# Editing a nanobody against a phage tail assembly chaperone

A helical glutamate sits at the heart of this binding site, hydrogen-bonded to the backbone of the nanobody's CDR3 loop. It belongs to the target, a phage XkdN-like tail assembly chaperone (TAC) from Streptosporangiaceae. All structures and binding effects here are computed predictions, not laboratory measurements.

Target sequence: MNLISKDELWQVAADLPWEDVMLRRPPNGDVIGVMRLRGLTGAEVNEWQEQATEGNGKRRKQSKHAMALLVVKSTINEDGSQFFDAKDVLKVSQMPSYVLLQLTEVAMTLSGLGDDDEAKELIEGFVEGPSEGSTSD

Starting nanobody: EVQLLESGGGEVQPGGSLRLSCAASGFTFSLWRMSWYRQAPGKQREWVSHIKSNGSTEYAESVKGRFTISRDNAKNTLYLQMSSLRAEDTAVYYCARVGFLRLLGLVVWGQGTLVTVKP

Co-folded model of the target and the binder:
């Protein structure tokens, strides 16, 4: 197995994964529509983590919206342009939680953050479900 | 569209073996935790095993040592190798895409494949 070349590396970096998410009205399942999400770049992940984080562990008045920030950064139009802008974060944070959590899970997974303990803490209150046994991640 | 299609079920004698397959499409398979569940007649659906994107695996105690979960990311396929089958393993087996969050309502399920262990 040969070491990767720089040119090969840049091709990997240019090919962000994406998924179309079918939004459903909870809990009856009526389809509301479809949204397209993509994985974030490393720079975008860093920006998200900084924007969602408040101080070094001291209790503070909080205005972070980690899930909404992630969804806003991850959602694209069919042509790849951003669907939301920064002013939409508050409105996205006010969507029904079931919908927001569905979008957040897909967004986290597309960015490879599903196994990242620090990133999971940012989405507040997540607790691994016991129905699949214990996980070591 | 996210789709999961199971195959490989059938009838087998006690102590026998079967290999289940699940063909996945409509998503980036390699990034997702994949799971097998099963549902015996009249019982609740129960977790059998999962395999994470990094290849790590876990098993329900009732199948540990007898079942092996695996994935082939190049083929977008999940597998369950079942050995030393018992009557209590009789169930419909479901392939599932289950995320890291506790959002079981967001699980994508296959249609299931029946495994019958004959007495």
């Amino acid at each position: 197995m040969n070491l990767i070349s720089k040119d090969e590396l840049w091709q990997v970096a240019a090919d962000l994964p994406w998924e179309d998410v079918m939004l459903r009205r909870p809990p009856n399942g009526d389809v509301i529509g479809v949204m397209r999400l993509r994985g974030l770049t490393g720079a975008e992940v860093n920006e998200w983590q900084e924007q969602a984080t408040e101080g070094n562990g001291k209790r503070r008045k909080q205005s972070k919206h980690a899930m909404a920030l992630l969804v806003v950064k991850s959602t694209i139009n069919e042509d790849g342009s951003q669907f939301f802008d920064a002013k939409d974060v508050l409105k996205v944070s006010q969507m029904p939680s079931y919908v927001l959590l569905q979008l957040t899970e897909v967004a986290m997974t597309l960015s490879g953050l599903g196994d990242d303990d620090e990133a999971k803490e940012l989405i507040e209150g997540f607790v691994e479900g016991p129905s699949e046994g214990s996980t070591s991640d | 569209e996210v789709q999961l299609l199971e195959s490989g079920g059938g009838e087998v004698q006690p102590g026998g073996s079967l290999r289940l397959s699940c063909a996945a499409s409509g998503f980036t398979f390699s990034l997702w935790r994949m799971s097998w569940y099963r549902q015996a007649p009249g019982k609740q659906r129960e977790w059998v095993s999962h395999i994470k994107s990094n290849g790590s695996t876990e098993y329900a105690e009732s199948v540990k040592g007898r079942f092996t979960i695996s994935r082939d990311n190049a083929k977008n396929t999940l597998y369950l190798q079942m050995s030393s089958l018992r009557a209590e393993d009789t169930a419909v087996y479901y392939c599932a895409r289950v995320g890291f969050l506790r959002l079981l309502g967001l699980v994508v399920w296959g249609q299931g494949t029946l495994v019958t262990v004959k007495p």

Numbering runs sequentially along each chain, not by an antibody scheme. Edited residues are always the binder's. Each design is made from the incumbent, the best design so far, and compared with it.

## Design 1: R33→K

Problem: R33 in CDR1 forms salt bridges with target E128, E132 and D137. Explain whether the R33→K variant gains or loses predicted affinity.

Solution: It loses predicted affinity, and the starting design remains the incumbent. No reliable pose emerges. Lysine keeps the charge but may span this acidic cluster less well than arginine's broad tip.

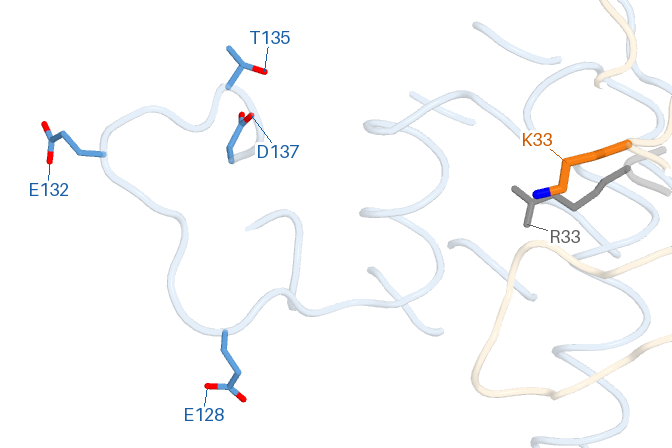
R33→K near target E128, E132 and D137, with the old side chain gray, the new one orange and target residues blue. Throughout, dashed lines are the polar contacts of just the one model drawn; only those that persist from model to model count as bonds in the text.

## Design 2: V98→E

Problem: V98 in CDR3 rests against target E132. Does V98→E help or hurt?

Solution: It hurts predicted binding and is dropped. The new contacts are uncertain, but a carboxylate beside target E132 would probably be repelled.

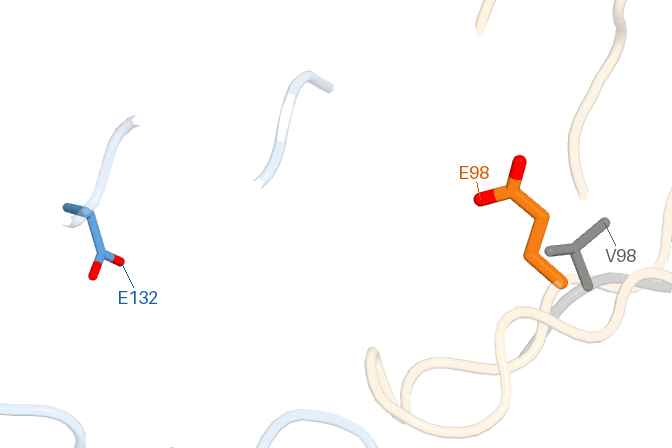
V98→E beside target E132.

## Design 3: R102→V

Problem: R102 in CDR3 lies against target E128 and G129. Which better describes the R102→V variant: a stronger binder than the incumbent, or a weaker one?

Solution: A far weaker one, as modelled, so it is discarded. Its placement is unresolved. Valine plausibly lacks the reach and charge to suit this acidic loop.

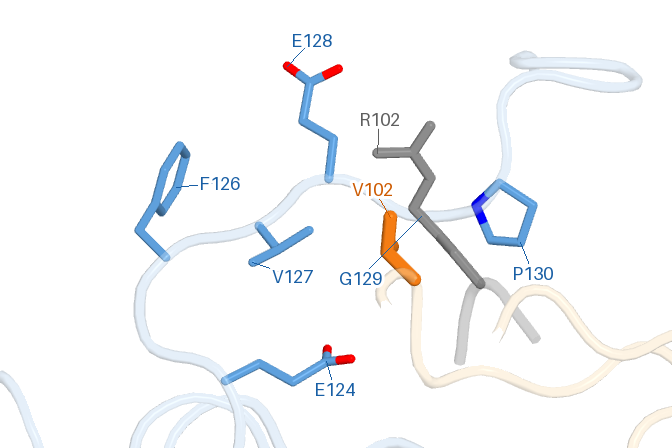
R102→V near target V127, E128 and G129.

## Design 4: F27→W and R97→S

Problem: F27 in CDR1 grazes target E19, with which R97 in CDR3 forms a salt bridge. Explain whether F27→W with R97→S gains or loses predicted affinity.

Solution: It loses much predicted affinity, and the incumbent stands. There is no dependable pose. Serine cannot replace the salt bridge, though the bulkier tryptophan may share the blame.

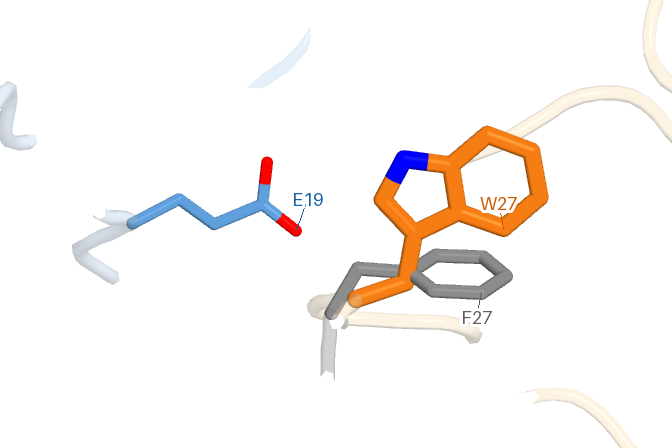
F27→W beside target E19.

## Design 5: R33→L and R102→T

Problem: R33 pairs with the target's acidic tail, and R102 meets that tail at E128 and G129. Does R33→L with R102→T help or hurt?

Solution: It hurts predicted binding badly, and neither edit is kept. The geometry is uncertain, but removing both positive charges probably weakens attraction to the tail.

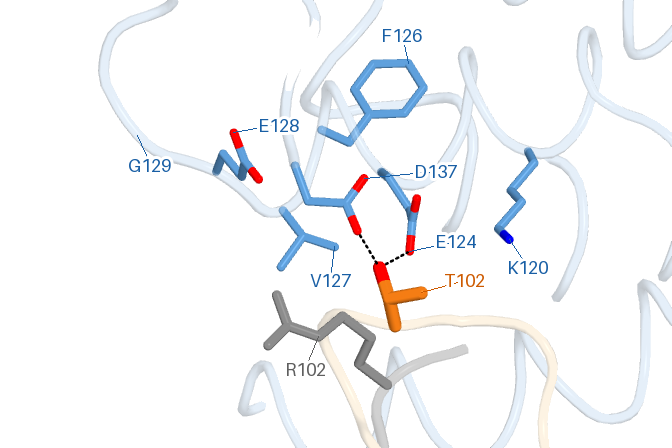
R102→T near target F126, E128 and G129.

## Design 6: L31→S and L106→W

Problem: L31 in CDR1 nestles against target P17 and L110, while L106 in CDR3 contacts target Q102. Do L31→S and L106→W make a stronger binder or a weaker one?

Solution: A weaker one is predicted, and it is set aside. No clear pose results. Serine may give up a hydrophobic contact, or tryptophan may crowd the target helix.

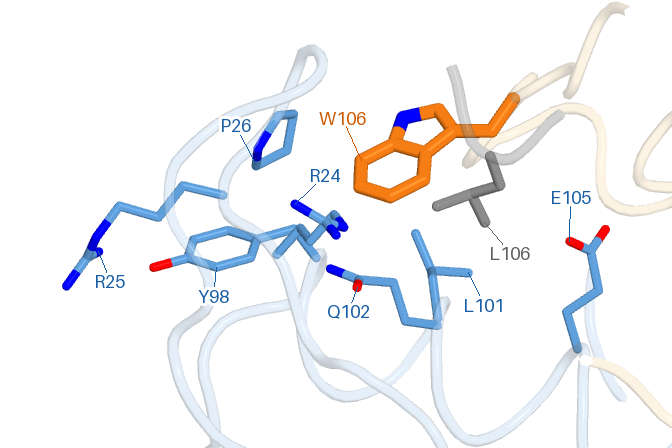
L106→W near target Y98, L101 and Q102.

## Design 7: S35→H and L106→R

Problem: S35 in CDR1 hydrogen-bonds to target E132, and L106 leans on target Q102. Explain whether S35→H with L106→R gains or loses predicted affinity.

Solution: Neither; predicted affinity is roughly conserved, and the incumbent stays. The binder shifts, leaving H35 without a steady partner and R106 just brushing target Q102. Binder R97 loses its salt bridge to target E19, but binder T28 gains hydrogen bonds to that glutamate and binder E1 pairs with target R24. The gains may offset the losses.

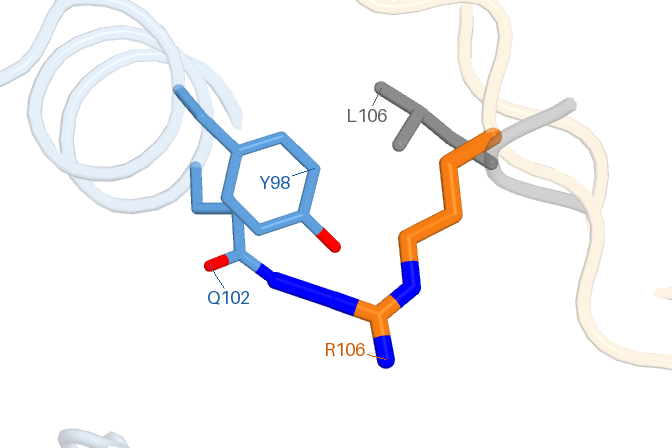
L106→R near target Y98 and Q102, with the old binder laid onto the new pose.

## Design 8: F27→G and L106→Q

Problem: F27 lightly touches target E19, and L106 sits against target Q102. Does F27→G with L106→Q help or hurt?

Solution: It hurts modelled binding and is rejected. Contacts cannot be assigned reliably. Glycine may loosen CDR1, and glutamine may pack less well than leucine.

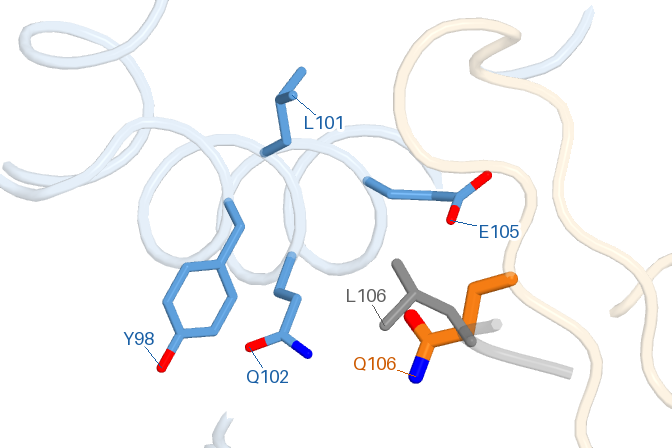
L106→Q near target L101, Q102 and E105.

## Design 9: L31→Y and S53→N

Problem: L31 contacts target P17 and L110, and S53 in CDR2 skims target D115. Is the variant with L31→Y and S53→N a stronger binder or a weaker one?

Solution: A weaker one, by prediction, so the incumbent holds. The pose is in doubt. Tyrosine may be too large for leucine's niche, although the asparagine could also matter.

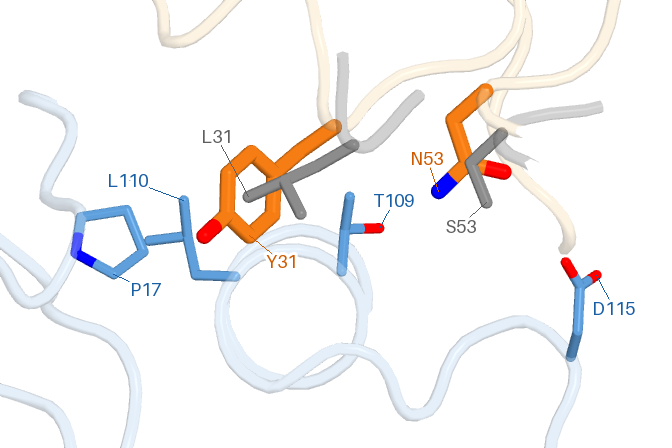
L31→Y and S53→N near target P17, L110 and D115.

## Design 10: R33→H and L106→V

Problem: R33 bridges to target E128, E132 and D137, and L106 touches target Q102. Explain whether R33→H with L106→V gains or loses predicted affinity.

Solution: It loses computed affinity and is dropped. No trustworthy pose is found. Both replacements are shorter and histidine is mostly neutral, so either contact could suffer.

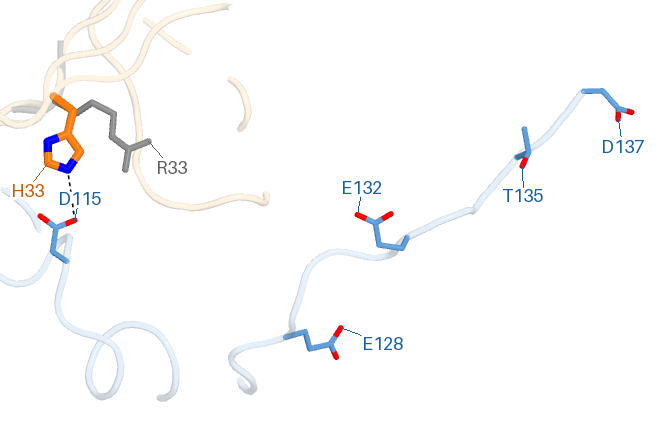
R33→H near target E128, E132 and D137.

## Design 11: R33→K and L106→A

Problem: R33 engages the target's acidic tail, and L106 meets target Q102. Does R33→K with L106→A help or hurt?

Solution: It hurts predicted binding and is not kept. The arrangement is unclear. R33→K alone is already unfavorable in this incumbent, so alanine's effect cannot be read separately.

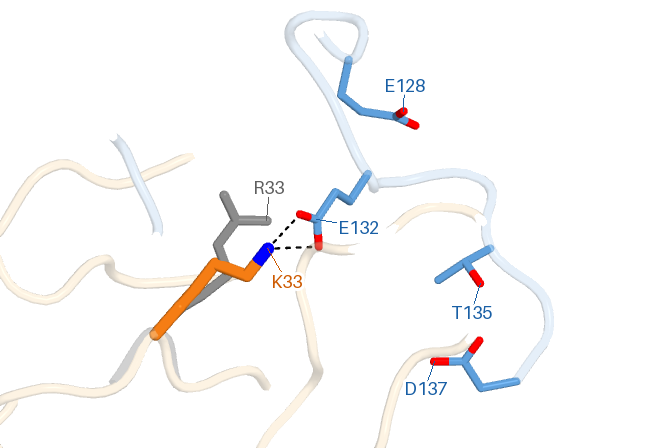
R33→K near target E128, E132, T135 and D137.

## Design 12: L31→Q and R33→N

Problem: L31 covers target P17 and L110, while R33 forms salt bridges to the target's tail. Do L31→Q and R33→N give a stronger binder or a weaker one?

Solution: A much weaker one is expected, and the incumbent remains. The binder cannot be placed with confidence. Neutral amides probably sacrifice hydrophobic packing and charge pairing together.

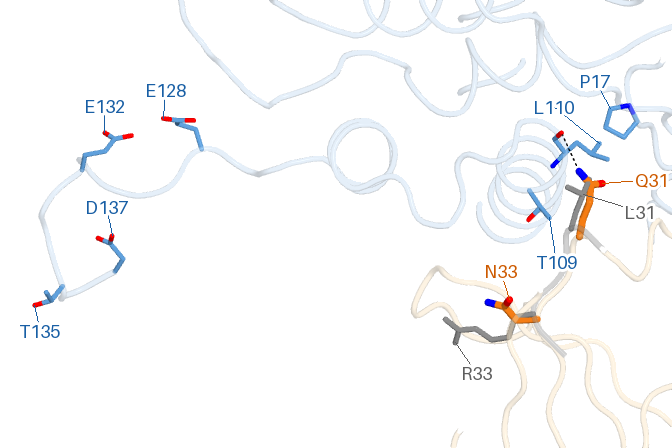
L31→Q and R33→N near target P17, L110, E128 and E132.

## Design 13: R97→N

Problem: R97 forms a salt bridge with target E19. Explain whether the R97→N variant gains or loses predicted affinity.

Solution: It loses a great deal of predicted affinity and is discarded. Although the pose is unreliable, this lone edit suggests that arginine's charge or reach matters here, consistent with the design containing R97→S.

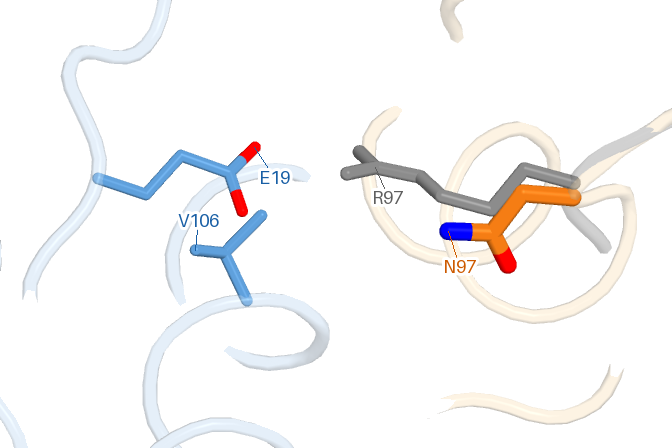
R97→N near target E19 and V106, with the variant laid onto the earlier design's pose.

## Design 14: S35→I and E58→T

Problem: S35 hydrogen-bonds to target E132, and E58 in CDR2 brushes target G133 through S136. Does S35→I with E58→T help or hurt?

Solution: It hurts computed binding, so the starting design is still the incumbent. The new contacts are unresolved. Isoleucine's lack of a hydroxyl may contribute, but neither edit is tested alone.

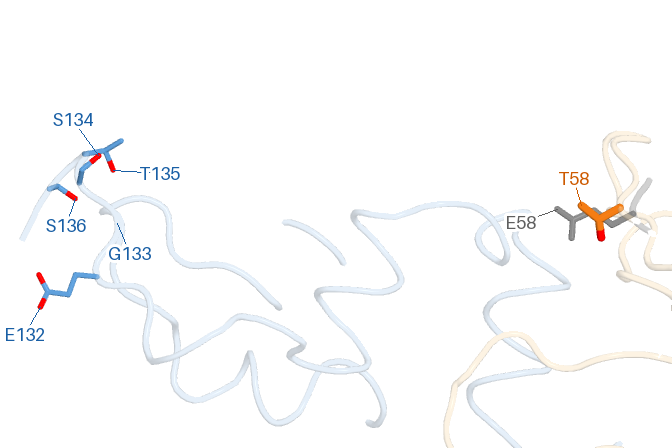
E58→T beside target E132 through S136.

## Design 15: L101→M

Problem: Binder L101 in CDR3 rests on target E105 and F126, and its backbone hydrogen-bonds to that glutamate. Is the L101→M variant a stronger binder or a weaker one?

Solution: A far stronger one, as predicted by the modelling, and it becomes the incumbent. Binder M101 keeps the backbone bond and lies along target L101, T104 and E105. Binder W32 also gains a hydrogen bond to target E19. Flexible, unbranched methionine probably fits the helix surface better than leucine.

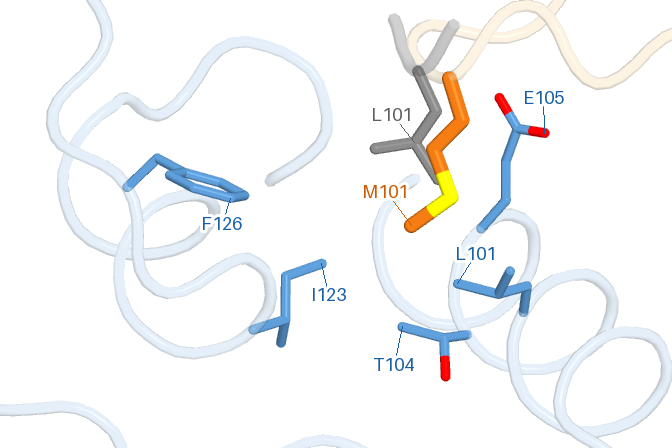
Binder L101→M near target L101, T104, E105 and F126.

## Design 16: L103→E and G105→F

Problem: In CDR3, L103 now contacts target L101 and E105, while G105 has no steady partner. Explain whether L103→E with G105→F gains or loses predicted affinity.

Solution: It gains predicted affinity, and both edits are carried forward. In a shifted pose, binder F105 settles against target P26, Y98, L101 and Q102, while binder E103 only grazes target L101. Binder E1 reaches target M22. Binder W32 loses its bond to target E19, binder R33 a salt bridge to target D115, and binder R102 a contact with target E132. The ring's coverage of a largely hydrophobic patch may outweigh these losses, though neither edit is isolated.

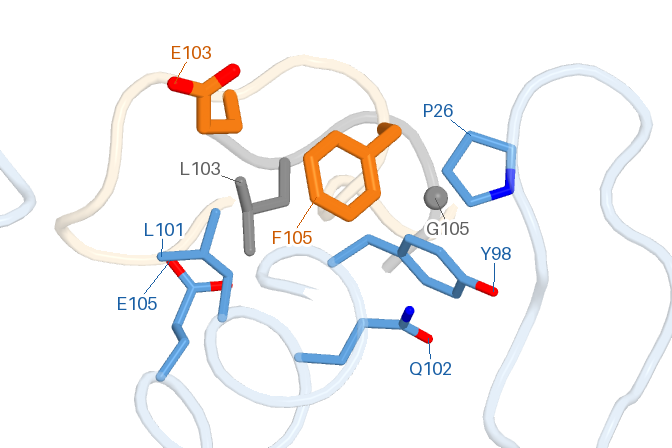
G105→F and L103→E near target P26, Y98, L101 and Q102.

## Design 17: R102→P

Problem: In the incumbent, R102 lies against target E128. Does R102→P help or hurt?

Solution: It hurts predicted binding severely and is rejected. Proline finds no lasting contact, and the pose moves. Binder E1, W32 and F105 lose their packing against target M22, E105 and Y98, respectively. As with valine, lost reach and charge are plausible causes, and proline may also distort CDR3.

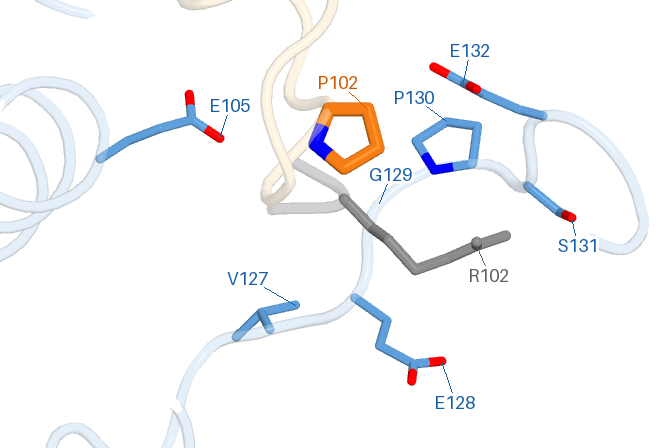
R102→P near target E105 and V127 through E132.

## Design 18: T28→V and R33→K

Problem: T28 in CDR1 skims target P17 and W18, and R33 now makes only slight contact with target E132. Do T28→V and R33→K make a stronger binder or a weaker one?

Solution: A stronger one is predicted, and it becomes the incumbent. Binder V28 presses against target E19 and forms a backbone hydrogen bond with it, while K33 has no steady partner. Binder W32 regains its bond to target E19, and binder M101 loses contact with target F126. A better fit around target E19 may explain the gain, but the edits come together. Lysine is perhaps tolerable now because arginine's salt bridges are already gone.

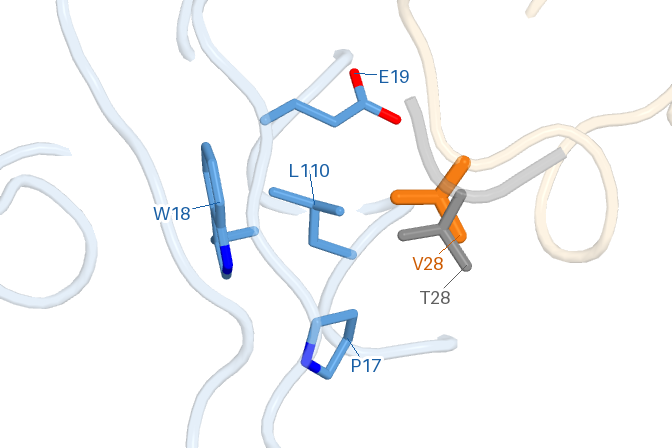
T28→V near target P17, W18 and E19.

## What this target wants from a binder

The overall best is design 18, carrying T28→V, R33→K, L101→M, L103→E and G105→F. It is predicted to bind far better than the start, with a confidently modelled interface.

Final sequence: EVQLLESGGGEVQPGGSLRLSCAASGFVFSLWKMSWYRQAPGKQREWVSHIKSNGSTEYAESVKGRFTISRDNAKNTLYLQMSSLRAEDTAVYYCARVGFMRELFLVVWGQGTLVTVKP

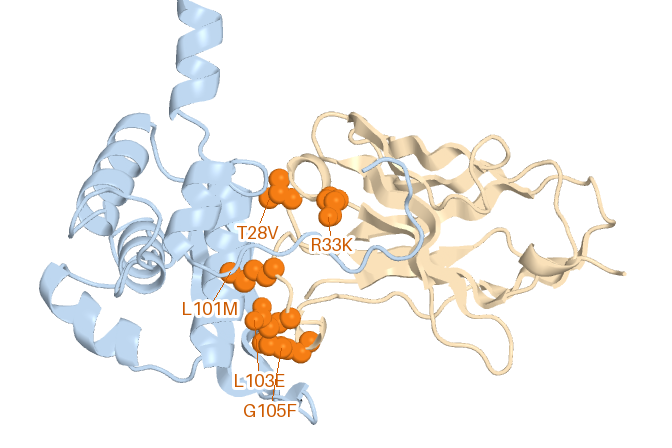
The final complex, with the target pale blue, the binder pale orange and side chains that differ from the start as orange spheres.

The predictions favor hydrophobic coverage of the helix around target E105, which hydrogen-bonds to the backbone of binder F100 and M101. Flexible methionine at binder position 101 is the only gain traced to a single edit. Aromatic rings surround it: binder W32 against target V106 and T109, binder F100 against target M108 and I123, and binder F105 against target P26 and Y98. Binder leucines 31 and 106 extend that surface.

Near target E19, the predictions favor hydrogen bonds from binder W32 and the backbone at V28. They also favor keeping arginine at binder positions 97 and 102, although the first has no salt bridge to the target in the final interface and the second ends up against target V127. Binder position 33 appears to prefer arginine only while it pairs with the acidic tail.

On these predictions, the things to avoid are an acid at binder position 98, short neutral replacements for binder R97 or R102, and proline at binder position 102.